# Swaps in an antibody Fv against a HicB-like antitoxin

The target, from a bacterial protein with a HicB-like antitoxin domain: MAKQRKLHVLEYELAVKVNKDPSGGFVAKSLVWKDCYAQGDTIDEVTNEIASVAASLIELYKEEGLTIPLKEKKTSKAIFRIPVYTS

The starting Fv: VH: EVQLVQSGAEVKKPGSSVKVSCKASGGSISNYAVSWVRQAPGQGLEWMGVIIPFFDSIDYAQKFQGRVTITADESTSTAYMELSSLRSEDTAVYYCARSRRPSSLDPFGYWGQGTLVTVSS VL: NFMLTQPHSVSESPGKTVTISCTRSSGRIRARFLQWYQQRPGSAPTTVIYRTSNRPSGVPDRFSGSIDSSSNSASLTISGLKTEDEADYYCQSPSARGSRYVFGGGTKLTVL

The site has two parts. The heavy chain mainly covers strands bearing target K29, Y37 and Q39, and the loop bearing K34 and D35. The light chain faces a target helix, where greasy V53, L57, L60 and Y61 lie between acidic E49, E63 and E64.

All structures and effects of swaps here are computed, not measured. Numbering is sequential along each chain, and residues without a chain label belong to the target.

## Design 1: heavy-chain F55Y / light-chain R97M

Heavy-chain F55 rests on target K29 and K34, while light-chain R97 touches L66 and hydrogen-bonds to the E64 backbone. With these swaps, predicted binding comes out about equal to the start, which stays. The tyrosine bonds to the S30 backbone, and the methionine keeps only L66, so gain and loss may cancel.

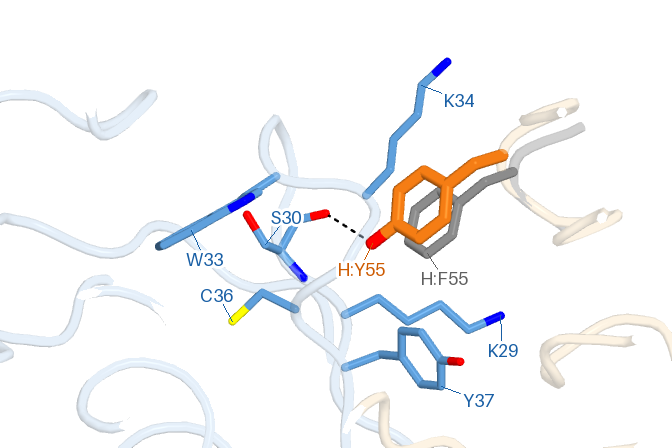
Heavy-chain F55Y near target K29, S30 and K34, with the old side chain gray, the new one orange and target residues blue. These views use one predicted model apiece and draw its polar contacts as dashes; only those that persist from model to model count as bonds in the text.

## Design 2: heavy-chain R100G / light-chain R32S

Heavy-chain R100 has no steady partner, and light-chain R32 hydrogen-bonds to S52 and S56. As a result of the swaps, predicted affinity increases, making this the best design so far.

The serine keeps the S56 bond. Heavy-chain P102 gains a backbone bond to Q39, and heavy-chain S57 reaches K34. Shedding two bulky arginines may let the loops settle closer, though either swap could be responsible.

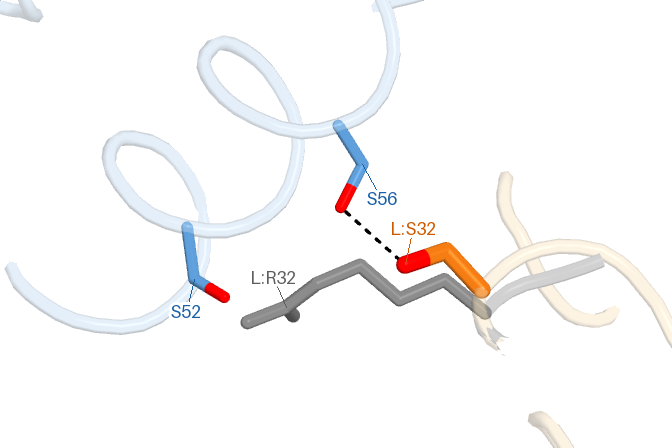
Light-chain R32S beside target S52 and S56.

## Design 3: heavy-chain L105S / light-chain R97P

Heavy-chain L105 sits against V53, and light-chain R97 holds the E64 backbone and L66. In the model, this variant seems to bind less strongly than design 2, so it is dropped. The serine only grazes V53. The proline meets Y61, but light-chain A96 leaves L60 and Y61, suggesting poorer cover of the greasy helix face.

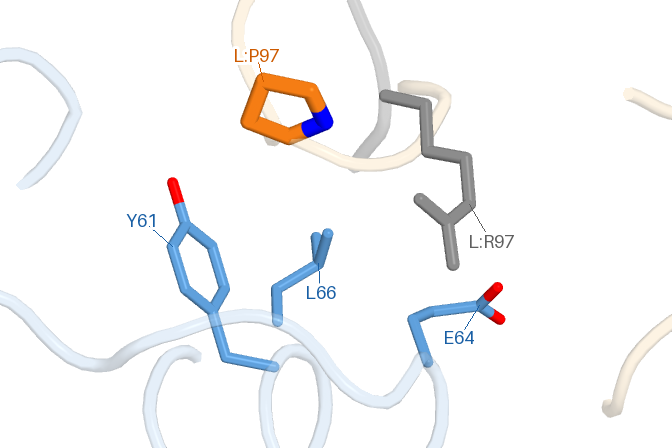
Light-chain R97P with target Y61, E64 and L66.

## Design 4: heavy-chain S57D / light-chain S99R

Heavy-chain S57 hydrogen-bonds to K34, and light-chain S99 brushes K34 and D35. The variant gives a large predicted loss of affinity against design 2 and is discarded. The new charges look complementary to that loop, but no reliable pose emerges, so contacts cannot explain the result.

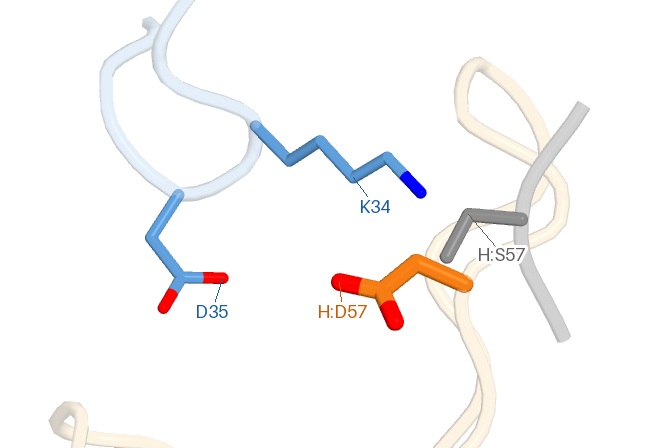
Heavy-chain S57D near target K34 and D35.

## Design 5: heavy-chain G100T/S104I

Heavy-chain G100 skims Q39, while heavy-chain S104 hydrogen-bonds to the backbones of D35 and Y37. With both swaps in place, the target is predicted to be engaged about as well as by design 2, which stays.

The pose shifts, with the isoleucine against D35 and the threonine lacking a steady partner. Bonds to D21 and K34 go, perhaps offset by new packing on Y37 and a salt bridge from heavy-chain R101 to E49.

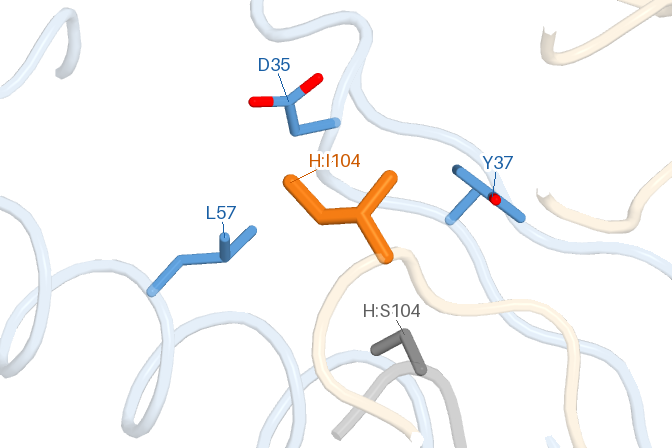
Heavy-chain S104I with target D35, Y37 and L57, the old binder overlaid on the new pose.

## Design 6: heavy-chain S103Y / light-chain F33N

Heavy-chain S103 nestles against A38 and E49, and light-chain F33 covers S56, L57 and L60. Predicted binding moves downward, so design 2 stands. The tyrosine hardly reaches E49, and the asparagine only grazes L60. A small polar group probably replaces the light-chain ring poorly, though the bulky tyrosine may also disturb CDR-H3.

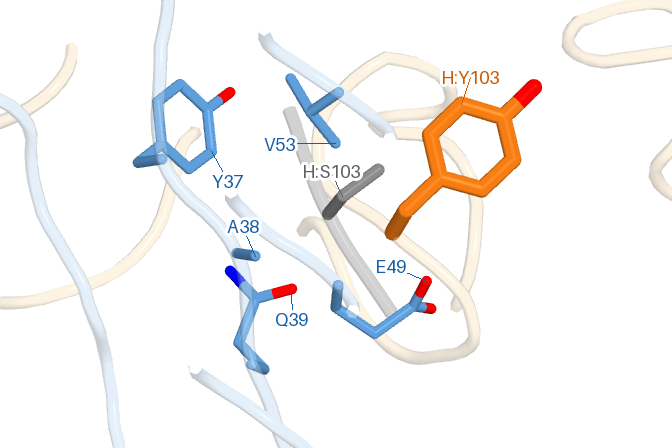
Heavy-chain S103Y among target A38, Q39 and E49.

## Design 7: heavy-chain Y32F/S104F

Heavy-chain Y32 bonds to D21 and touches Q39, while heavy-chain S104 holds the D35 and Y37 backbones. With two phenylalanines, computed binding comes out level with design 2, which is kept. Both hydroxyls and their bonds are gone, but heavy-chain F104 lies against D35, L57 and L60, so hydrophobic burial may compensate.

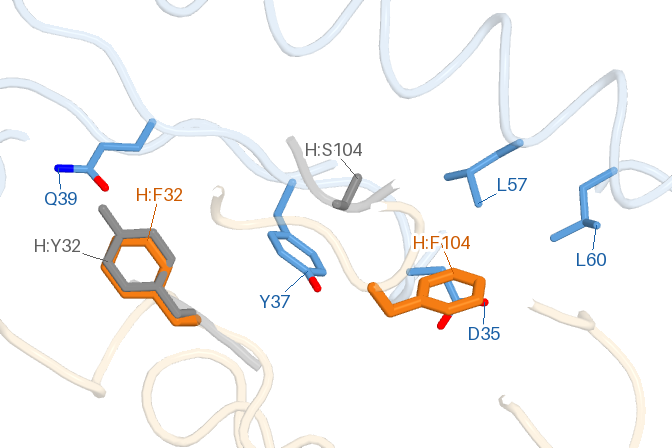
Heavy-chain Y32F/S104F with target D35, Q39, L57 and L60, the old binder overlaid on the new pose.

## Design 8: heavy-chain S103E / light-chain F33Y

Again the swaps replace heavy-chain S103, by A38 and E49, and light-chain F33, on the helix. As a result, expected affinity falls far below that of design 2, and neither is kept. There is no trustworthy pose to inspect. An acid beside E49 or a hydroxyl against the leucines could be costly, but both ideas are conjecture.

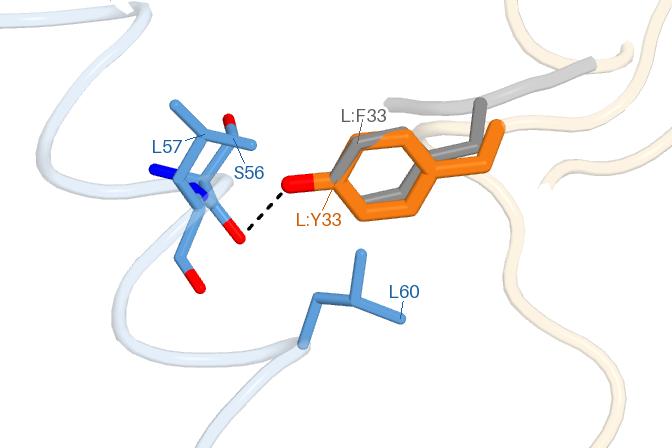
Light-chain F33Y with target S56, L57 and L60.

## Design 9: heavy-chain F54Q / light-chain F33V

Heavy-chain F54 leans on K29, and light-chain F33 spans S56, L57 and L60. This variant appears, in prediction, to bind far less strongly than design 2 and is set aside. Neither replacement keeps steady contact, so the Fv has probably lost an aromatic anchor on each part of the site.

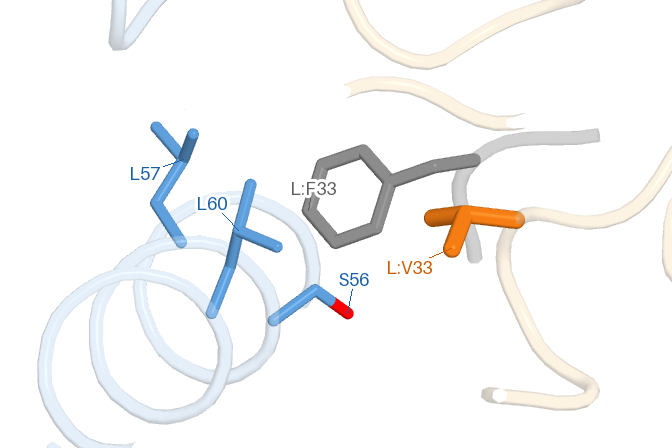
Light-chain F33V with target S56, L57 and L60.

## Design 10: heavy-chain F55Y/S104H

In design 2, heavy-chain F55 lies along target L31 to K34, and heavy-chain S104 bonds to D35 and Y37. The variant reaches predicted parity, leaving design 2 the best design so far.

The tyrosine bonds to the backbones of S30, W33 and C36, while the histidine meets A38, E49 and V53. These gains may just repay lost bonds, including the salt bridge from heavy-chain D59 to K34.

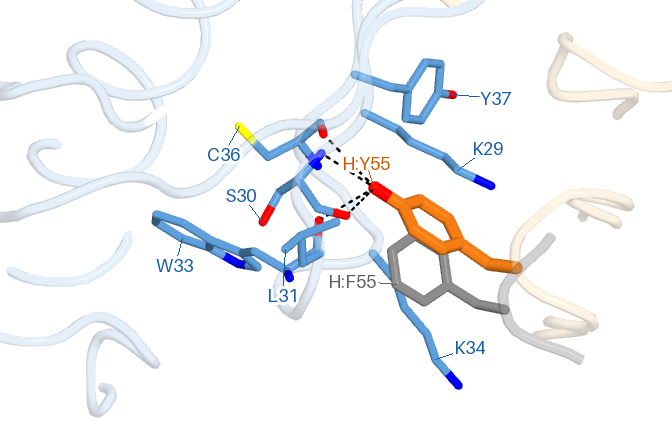
Heavy-chain F55Y beside target S30, W33, K34 and C36.

## Design 11: heavy-chain Y32N/G100T

Heavy-chain Y32 contacts D21 and Q39, and heavy-chain G100 just reaches Q39. With these swaps in place, modelled engagement is worse than for design 2, which stays. Neither new residue holds the target steadily. Since design 7 does without the hydroxyl and design 5 accommodates the threonine, the missing ring is a plausible, unproven cause.

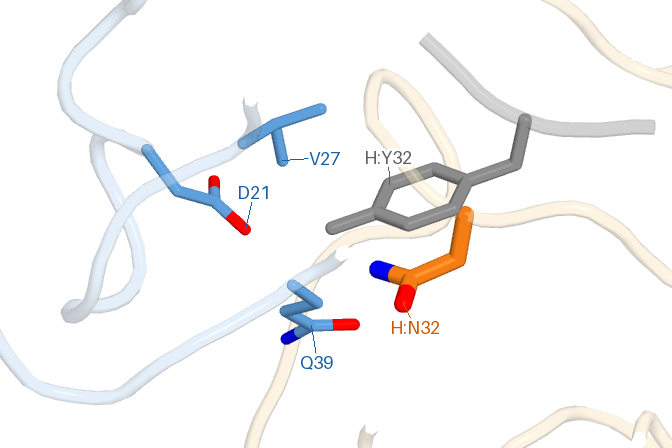
Heavy-chain Y32N with target D21, V27 and Q39.

## Design 12: heavy-chain G27L/G100L

Heavy-chain G27 and G100 lightly touch target S23 and Q39, respectively. The predicted direction is downward from design 2, so both glycines remain. Neither leucine finds a lasting partner, and contacts with D21, K29 and K34 are lost despite gains elsewhere. The added bulk may reshape the loops.

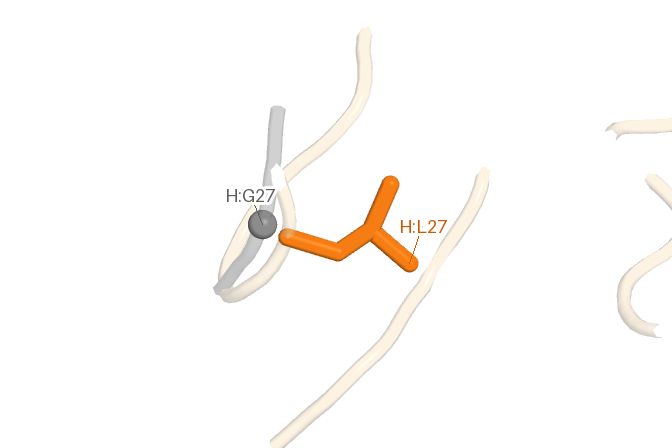
Heavy-chain G27L, the old binder overlaid on the new pose, with no target residue close enough to draw.

## Design 13: heavy-chain S104R / light-chain A96P

Heavy-chain S104 bonds to the D35 and Y37 backbones, and light-chain A96 touches L60 and Y61. With this pair, predicted binding comes out weaker than for design 2, which is retained.

The arginine forms a salt bridge with D35, and the proline adds E64 and L66. Lost hydrogen bonds to Y37, D21 and K34 may outweigh this, but design 5 absorbs similar losses, so the contacts give no clear answer.

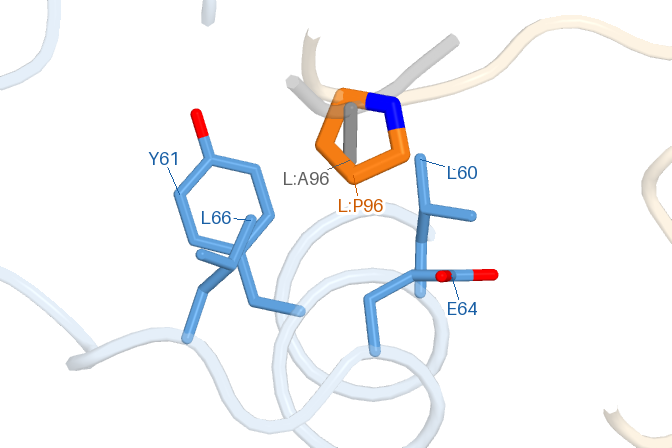
Light-chain A96P with target L60, Y61, E64 and L66.

## Design 14: heavy-chain S99F/P102G

Heavy-chain S99 hydrogen-bonds to Y37, while heavy-chain P102 touches E49 and pairs with the Q39 backbone. As a result of the swaps, computed affinity rises above that of design 2, and both carry forward.

The phenylalanine lies against Y37, the glycine preserves the backbone bond, and heavy-chain R101 gains a salt bridge to E45. Aromatic packing and a more pliable loop may each help.

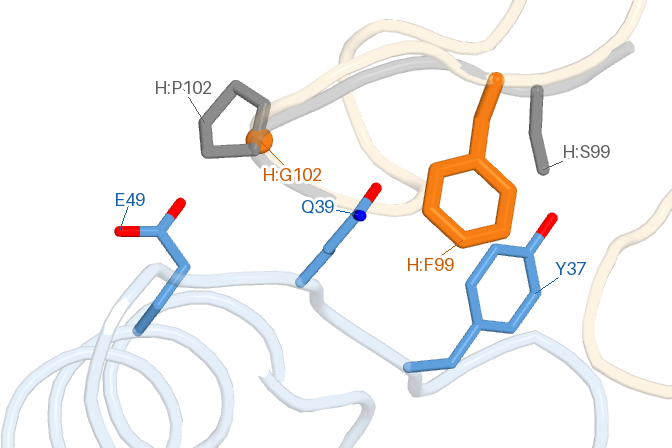
Heavy-chain S99F/P102G with target Y37, Q39 and E49.

## Design 15: light-chain A96M/R97H

Light-chain A96 sits on L60 and Y61, while light-chain R97 bonds to E64 and touches L66. The model suggests that this variant binds more strongly than design 14, and it is kept.

The methionine spans L60, Y61 and L66, whereas the histidine scarcely meets E64. Heavy-chain R98 and S103 also gain bonds to target Q39. Fuller hydrophobic cover may outweigh the lost E64 salt bridges, though neither swap is tested alone.

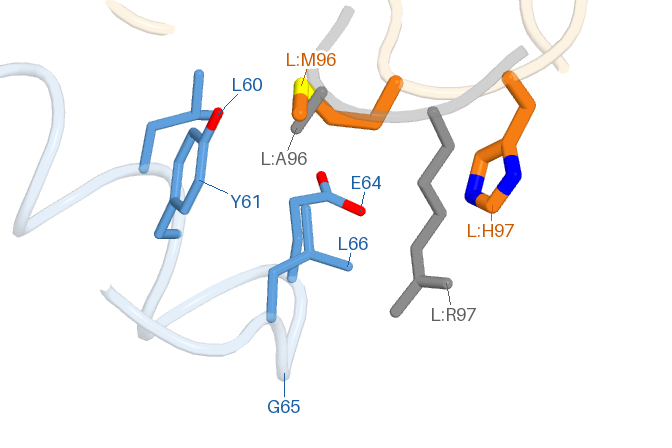
Light-chain A96M/R97H with target L60, Y61, E64 and L66.

## The resulting Fv

Design 15 is the best overall, combining heavy-chain S99F/R100G/P102G with light-chain R32S/A96M/R97H. Its predicted binding is far better than the start's, and its modelled interface is moderately confident.

Its sequence: VH: EVQLVQSGAEVKKPGSSVKVSCKASGGSISNYAVSWVRQAPGQGLEWMGVIIPFFDSIDYAQKFQGRVTITADESTSTAYMELSSLRSEDTAVYYCARFGRGSSLDPFGYWGQGTLVTVSS VL: NFMLTQPHSVSESPGKTVTISCTRSSGRIRASFLQWYQQRPGSAPTTVIYRTSNRPSGVPDRFSGSIDSSSNSASLTISGLKTEDEADYYCQSPSMHGSRYVFGGGTKLTVL

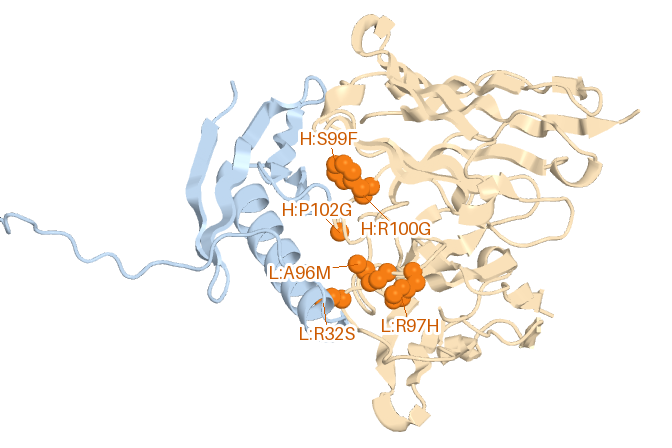
The whole final complex, with the target pale blue, the binder pale orange and side chains that differ from the start as orange spheres.

## What this target wants

On the helix, the predictions favor hydrophobic cover: light-chain F33 on L57 and L60, light-chain M96 on L60, Y61 and L66, and heavy-chain L105 on V53. Around that patch, light-chain S32 bonds to S56, and light-chain R28, R30 and R51 pair with the target's glutamates.

On and around the strands, they favor rings: heavy-chain F99 on Y37, heavy-chain F54 on K29, heavy-chain F55 by K34 and heavy-chain Y32 by D21. CDR-H3 does best with glycine at heavy-chain 100 and 102, and with serine at heavy-chain 103 and 104 bonding to the target's backbone. There is some latitude, as designs with tyrosine at heavy-chain 55, or isoleucine, phenylalanine or histidine at heavy-chain 104, hold level.

Because every swap comes paired, the warnings are tentative. The predictions disfavor replacing light-chain F33, removing the rings at heavy-chain 32 and 54, shrinking heavy-chain L105, or putting leucines at heavy-chain 27 and 100. Designs with proline at light-chain 96 or 97 also fare worse, as do those adding charge at heavy-chain 57, 103 or 104 or light-chain 99, even where an opposite charge lies nearby.